Designing a nanobody against a hemerythrin HHE cation-binding protein

The target is a hemerythrin HHE cation-binding protein from Gammaproteobacteria, possibly just one domain of it: MMSISELMSADHRRCDQLQASFEAAVEKNEIDKIVTIFDDFYAAVDRHFRMEEEVLFPEFESVTGMTRGPTQVMKMEHQQIRQQLESLKLSLQQNDYEKALGVSENLLILTQQHNMKEEQMLYPMTDRSLPNTAATIEKMQAILVVL

The starting nanobody, numbered sequentially along its chain, is: QVQLVESGGGSVQAGGSLRLSCAASGNTRSIFAFGWFRQAPGKEREGVAALVVRSRLIYYADSVKGRFTVSLDNAKNTVYLQMNSLKPEDTALYYCAARTRRDFDWLTWDTGYDYWGQGTQVTVSA

Structure prediction before any mutation:
Amino acid sequence: MMSISELMSADHRRCDQLQASFEAAVEKNEIDKIVTIFDDFYAAVDRHFRMEEEVLFPEFESVTGMTRGPTQVMKMEHQQIRQQLESLKLSLQQNDYEKALGVSENLLILTQQHNMKEEQMLYPMTDRSLPNTAATIEKMQAILVVL
Amino acid sequence: QVQLVESGGGSVQAGGSLRLSCAASGNTRSIFAFGWFRQAPGKEREGVAALVVRSRLIYYADSVKGRFTVSLDNAKNTVYLQMNSLKPEDTALYYCAARTRRDFDWLTWDTGYDYWGQGTQVTVSA
């Protein structure tokens, strides 16, 4: 039986792989792949955050009563990461590869620190606190990329 | 099968504004990108703008940058083209288009569209 930690950590790895593929496409000047790989990366991060914001965090907050705790911090960090994603998108629309790689480097630093807090602290807390993790996982997996 | 219906065309004086709409129906979840195109009398059809649906990456022809804005209302499956500061050279038949293929790149953002509307006329008088 899969835990919330296992599911969400694996999804972090999936997003990491997509970012690496995006950076490789930009570094190799693979013009025909950059937009498609970026779109996949953007959609993966968006889906990951919606799984947390629409399902995981509200259920954790409801069960524990913690509304100004770790989930509030994670949501603030989501905003910071989304702002970097928008900067990255703008750099691509301007054909500014050097800026795109610089923004991606900043984004990687933010996401590594963010993901570490979730994997080491928050996800284990959700596995211990939620009464029916299988149901929570089912709801999160049902989240589709919404445009 | 995707069907596209444009609306919002008309006549305006130079400096005016129009908003075009393109309502999509059918298998709309398959759409990777929307495009706006135009064809003036005696000229080849040219790309005006494109929008990648999931990431909302947007591309514009140089001739319309800063004057035209594309947007998508996902709930209504409707893409819009807001045209401001219109010039007589913007006079054309405007088409909405959609592509489902994911082999999109920004150098050729105006190619690979399989579904087309019938067009809506925009006329800009001096």

All structures and binding effects here are predictions, not measurements, and they may be mistaken.

What does R54A/R102S do to the starting design, the first incumbent? The binder's R54, in CDR2, forms salt bridges with the target's D39 and D40 and lies against A43 and V145. R102, in CDR3, pairs with target D40 and hydrogen-bonds to T36 through a backbone atom. The variant comes out far behind in the prediction, with no reliable placement on the target. Removing both positive charges probably leaves the two aspartates without partners.

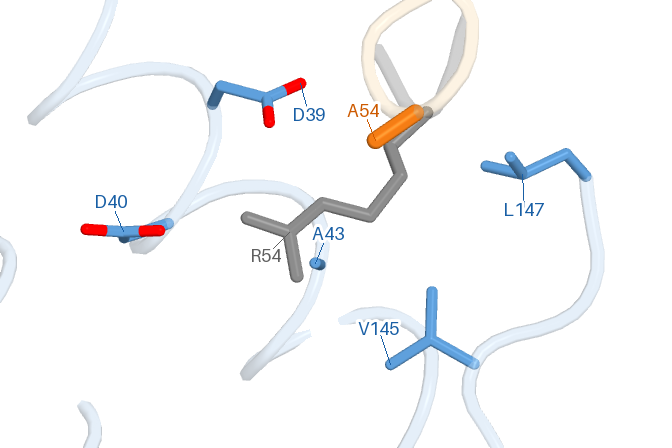
R54A beside target D39, D40, A43, V145 and L147, with the old side chain gray, the new one orange and target residues blue. Dashes in these pictures mark polar contacts in a single prediction; the text follows the consensus of the predictions, so the two can differ.

How does S55V/F104S fare? S55, in CDR2, nestles against target F38, D39 and Y42, with hydrogen bonds to D39 and K89, while CDR3's F104 rests on target V35. By the model, the variant is much less likely to bind, and its position is uncertain. Valine lacks serine's hydroxyl, and serine offers V35 little nonpolar surface, so either replacement could be responsible.

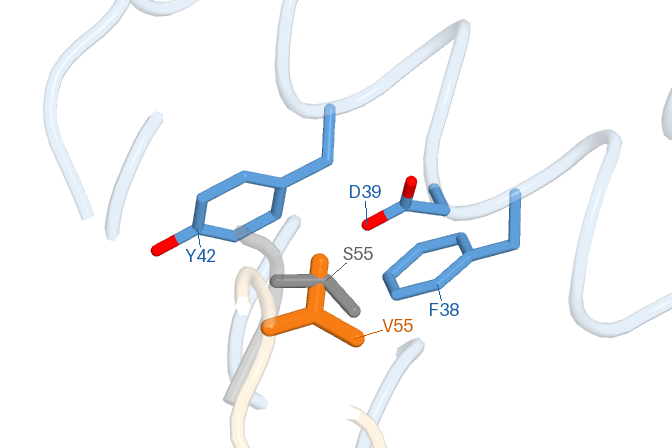
S55V with target F38, D39 and Y42.

What about R102K/D105K? R102 holds the salt bridge to target D40, and D105, also in CDR3, lies against target I31 and D32. The pair is predicted to be very harmful, and no dependable complex emerges. Lysine keeps the charge at 102 but may not reproduce arginine's broad hydrogen-bonding tip. The charge reversal at 105 could also matter.

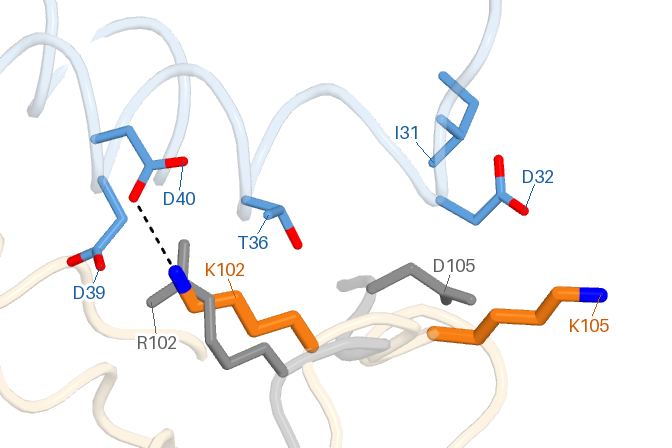
R102K/D105K with target I31, D32, T36, D39 and D40.

What follows from S55R/I58S? S55 sits by target F38, D39 and Y42, and CDR2's I58 makes a backbone hydrogen bond with target Q93. This round falls far behind in the prediction, without a convincing binding mode. Arginine may be too large for the serine's place, even with an aspartate nearby.

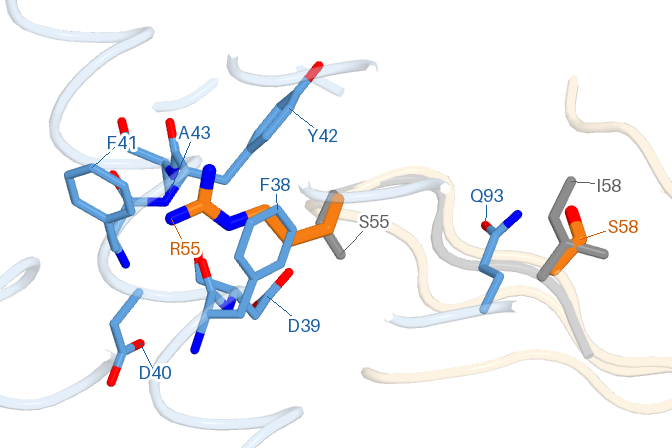
S55R/I58S with target residues including F38, D39, Y42 and Q93.

Where does R56K/R102L lead? R56, in CDR2, hydrogen-bonds to the backbone of the target's last residue, L147, and R102 engages target T36 and D40. Binding becomes much less likely, by the model, which cannot place the nanobody with confidence. Leucine cannot form a salt bridge, making it a likelier cause than the conservative change at 56.

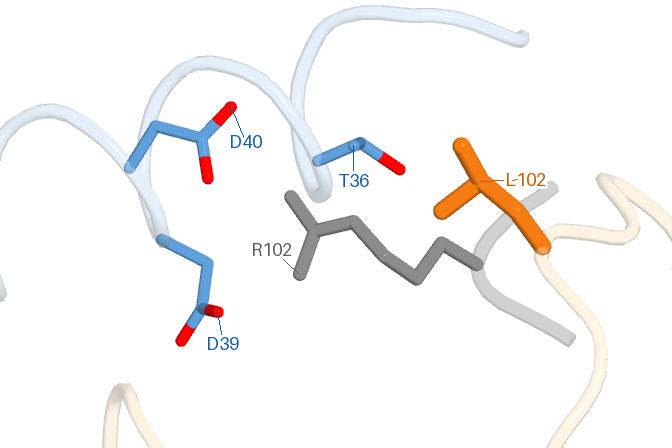
R102L with target T36, D39 and D40.

What is the effect of I58Y/R102K? I58 bonds to target Q93 through the backbone, and R102 reaches T36 and D40. Together the replacements are predicted to be very harmful. Y58 keeps the backbone bond and adds packing against Q93, but K102 only grazes T36 and makes no salt bridge, and the binder's D105 loses its packing on target D32. This suggests that positive charge alone is not enough at 102.

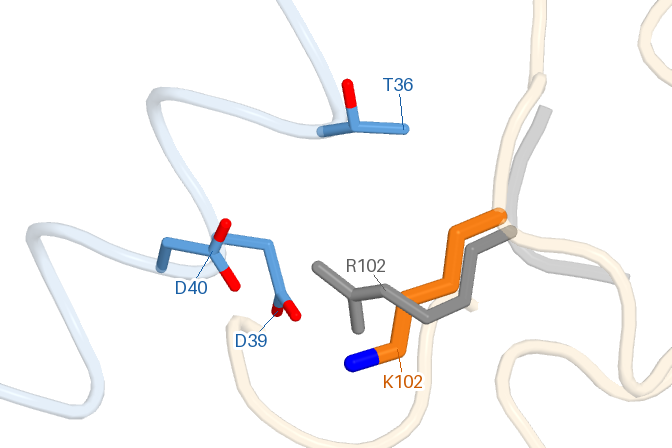
R102K with target T36, D39 and D40.

How does R102H/F104L compare? These CDR3 residues hold the same target helix, R102 at T36 and D40 and F104 at V35. In the prediction the variant trails by a wide margin and has no settled position. Histidine is shorter than arginine and mostly uncharged, so it probably serves D40 poorly, and leucine may cover V35 less well.

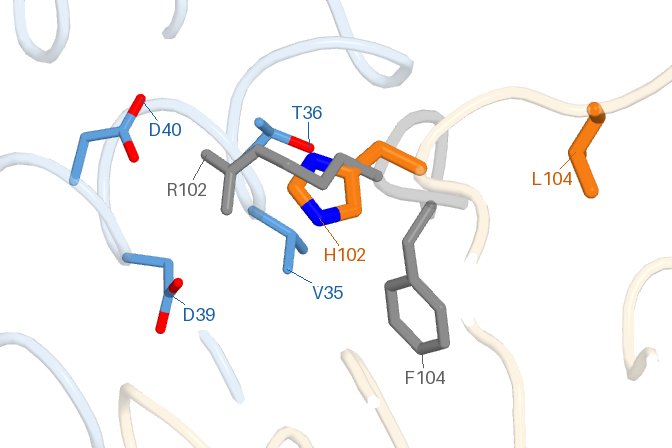
R102H/F104L with target V35, T36, D39 and D40.

What happens with F32N/R56L? CDR1's F32 leans on target D39, and R56 bonds to the backbone of target L147. The model finds this variant far less likely to bind and gives no trustworthy arrangement. The lost aromatic ring may have supported the binder's loops around D39, though the two effects cannot be separated.

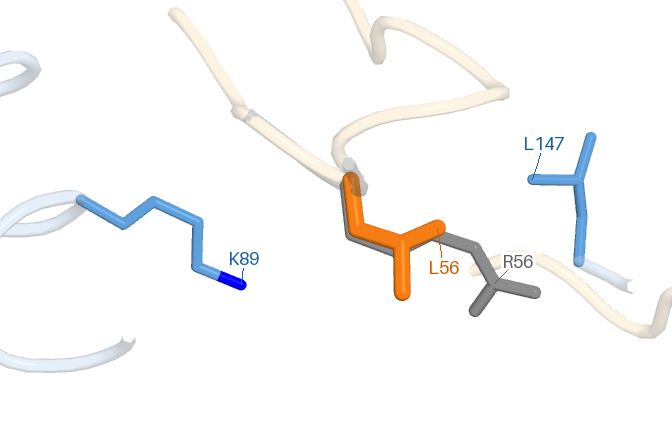
R56L with target K89 and L147.

What comes of I58T/W106P? I58 has its backbone bond to target Q93, and W106, in CDR3, lies against target N95. The variant comes out ahead in the prediction and becomes the incumbent, so both replacements carry forward. T58 keeps the backbone bond and adds another hydrogen bond to Q93. P106 contacts target I31 and V35 instead of N95, while the binder's R54 loses its packing on V145. A hydroxyl beside glutamine and a compact ring against nonpolar side chains are both plausible gains, but neither is tested alone.

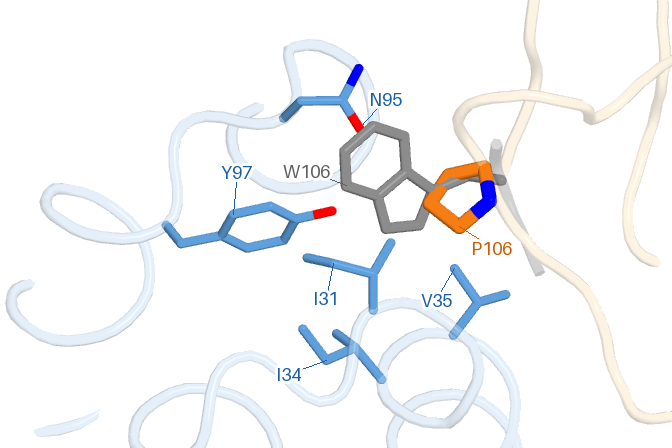
W106P with target I31, I34, V35, N95 and Y97.

How does this incumbent respond to R54A/F104L? R54 pairs with target D39 and D40 and now lies along A43 and L147, while F104 still covers V35. The change is predicted to be very harmful, leaving no credible docked structure. As in the first round, alanine probably gives up too much charge pairing and packing, and the leucine may contribute.

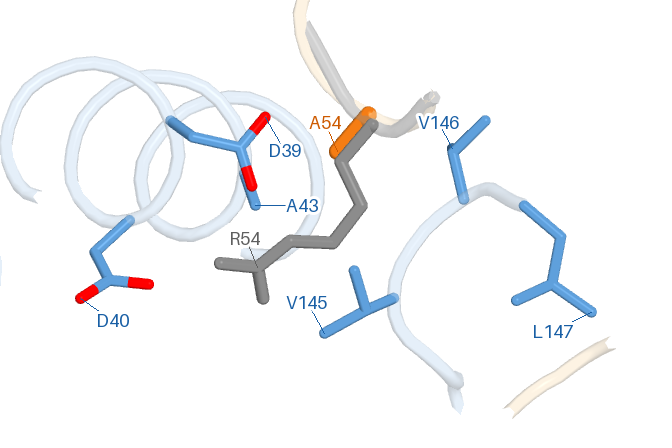
R54A with target D39, D40, A43 and V145 to L147.

What does S55N/L57Q bring? S55 hydrogen-bonds to target D39 and K89, and CDR2's L57 lies among target V35, F38, K89 and Q93. The result is far behind the incumbent in the prediction, with its placement unresolved. Asparagine may crowd the serine's site, and glutamine brings a polar amide to a partly hydrophobic patch.

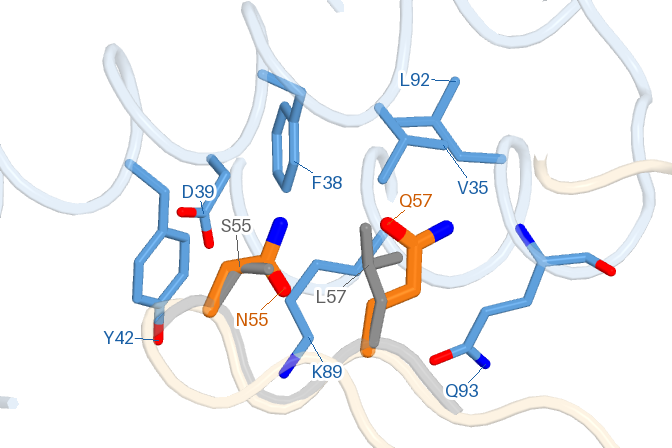
S55N/L57Q with target V35, F38, D39, Y42, K89, L92 and Q93.

And S55P/D105S? S55 uses both backbone and side chain at target D39, whereas D105 now only brushes target I31 and D32. This variant is much less likely to bind, by the model, and finds no firm seat. Proline has neither a hydroxyl nor a backbone NH to donate, which makes it the more obvious suspect.

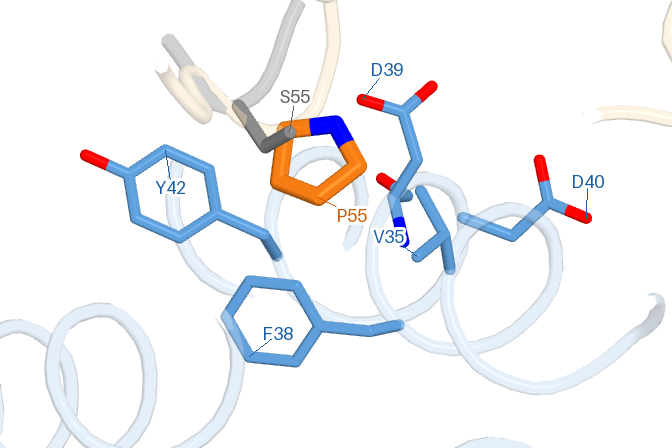
S55P with target V35, F38, D39, D40 and Y42.

What changes with F32L/D103N? F32 rests on target D39, and CDR3's D103 makes only glancing contact with target D32 and T36. The prediction puts the pair far behind. The nanobody sits differently, with L32 making no consistent target contact and N103 forming a backbone hydrogen bond with D40. One or both original residues may help hold the loops in their earlier arrangement.

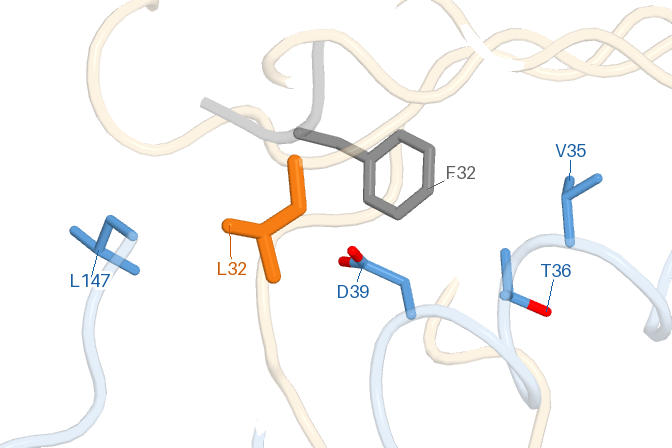
F32L with target V35, T36, D39 and L147.

How does Y59T/D103G turn out? CDR2's Y59 skims target V35, L92 and Q93, and D103 skims D32 and T36. The replacements are predicted to be very harmful, and the complex is poorly defined. Such light contacts do not explain the result, though altered loop shape might.

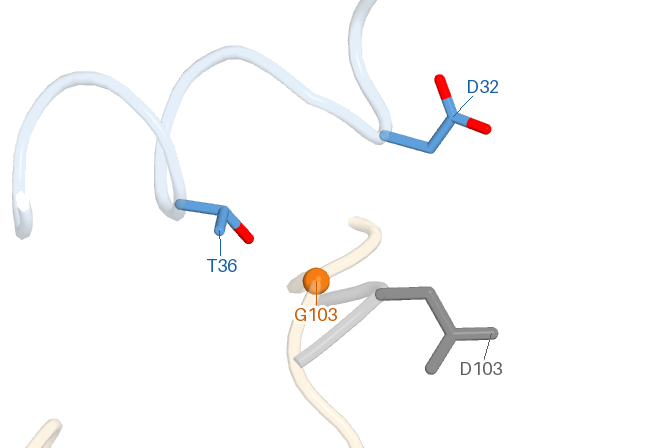
D103G with target D32 and T36.

What does the model make of R54I/Y59R? R54 forms salt bridges with target D39 and D40, while Y59 lies loosely near V35, L92 and Q93. The variant comes out behind in the prediction, though by less than the earlier setbacks. I54 packs against D39, A43 and V145 without salt bridges, and R59 hydrogen-bonds to target N95 and the backbone of Q93. The binder's L57 also gains contact with target L92, and its framework N74 bonds to the backbone of L147. These additions may partly offset the lost charge pairing.

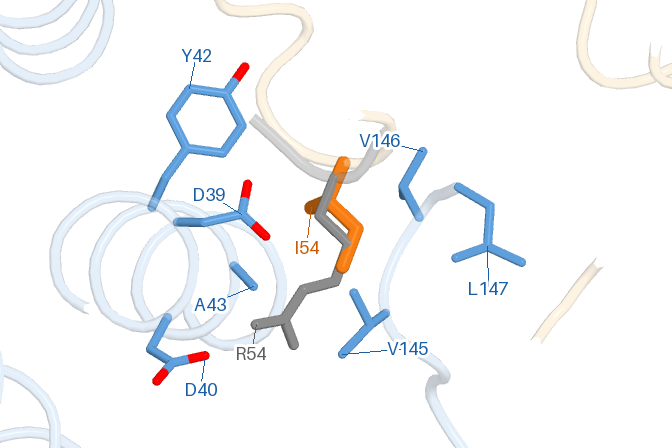
R54I with target D39, D40, Y42, A43 and V145 to L147.

What results from S55N/D103T? S55 fits against target F38, D39 and Y42, and D103 is at the fringe of D32 and T36. By the model, binding is far less likely, and no orientation is well supported. Both rounds with asparagine at 55 fit the idea of a cramped site, although each includes a second replacement.

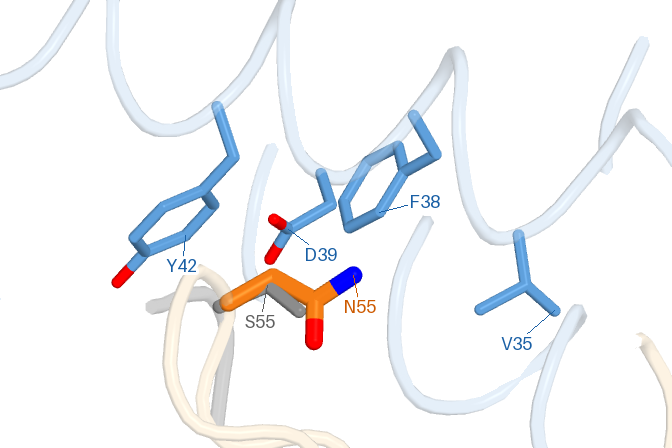
S55N with target V35, F38, D39 and Y42.

How do things go with R54L/S55D? Both old residues engage target D39, R54 by a salt bridge and S55 by hydrogen bonds. This combination is predicted to be very harmful and yields no believable complex. It removes a positive charge and adds a negative one beside target D39 and D40, probably turning attraction into repulsion.

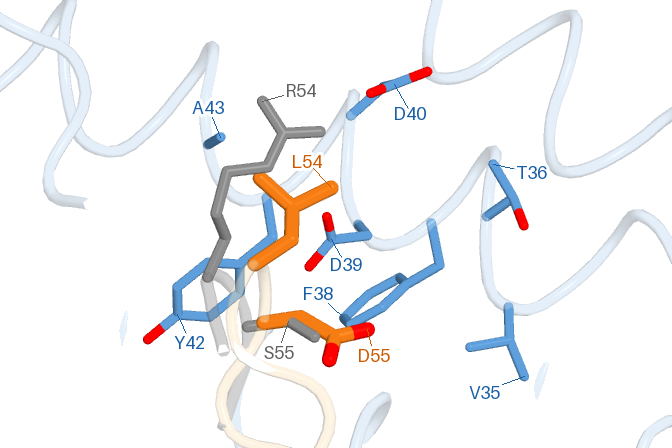
R54L/S55D with target residues including F38, D39, D40, Y42 and A43.

What is the outcome of R56G/D105N? In the incumbent, R56 only grazes target K89, Q93 and L147, and D105 only grazes I31 and D32. The pair is predicted to be helpful and makes the new incumbent. G56 remains loosely near K89 and Q93, and N105 near I31 and D32, so the contacts do not explain the gain. Glycine may ease the CDR2 turn, and each replacement removes a charge near a like one, target K89 or D32, which may reduce repulsion.

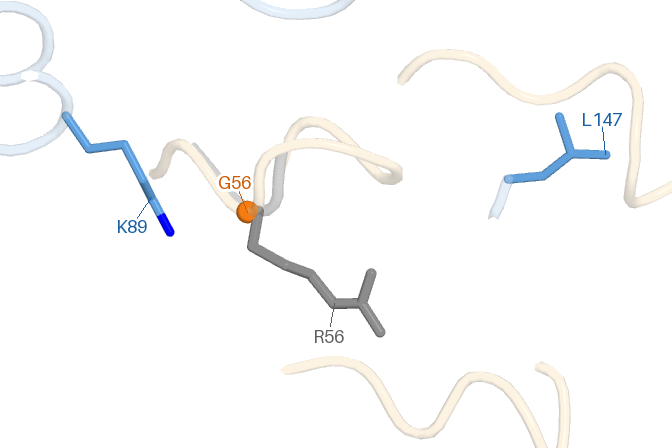
R56G with target K89 and L147.

The best design overall carries R56G/I58T/D105N/W106P. It comes out far ahead of the start in the prediction, with a confidently modelled interface: QVQLVESGGGSVQAGGSLRLSCAASGNTRSIFAFGWFRQAPGKEREGVAALVVRSGLTYYADSVKGRFTVSLDNAKNTVYLQMNSLKPEDTALYYCAARTRRDFNPLTWDTGYDYWGQGTQVTVSA

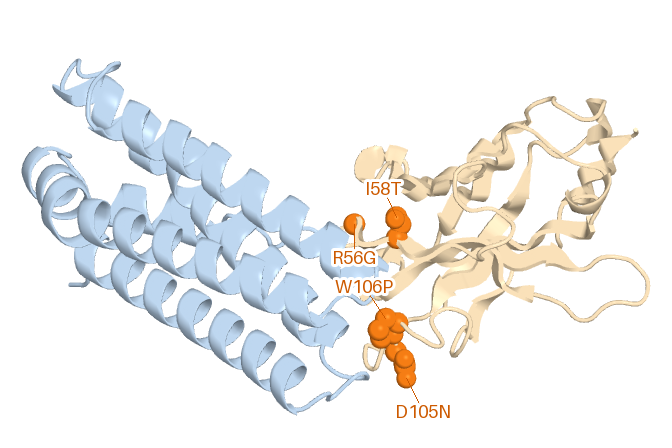
The final complex, with the target pale blue, the binder pale orange and side chains that differ from the start as orange spheres.

What does this target want from a binder? The predictions favor arginines at binder positions 54 and 102, facing the target's acidic D39 and D40, and a small hydrogen-bonding serine at 55 beside F38, D39 and Y42. They also favor nonpolar packing, with binder F32 on target D39, L57 on V35 and F38, F104 on V35, and P106 and L107 toward I31. Target Q93 is served by hydrogen bonds from binder T58 and packing from Y59. At the lightly engaged positions 56 and 105, glycine and asparagine are favored together.

The predictions argue against replacing either key arginine, even with lysine at 102, against bulk, proline or negative charge at 55, and against shrinking F32 or F104. Changes to D103 also fare poorly despite its faint contacts. Because every round changes two residues at once, these preferences for single positions remain inferences.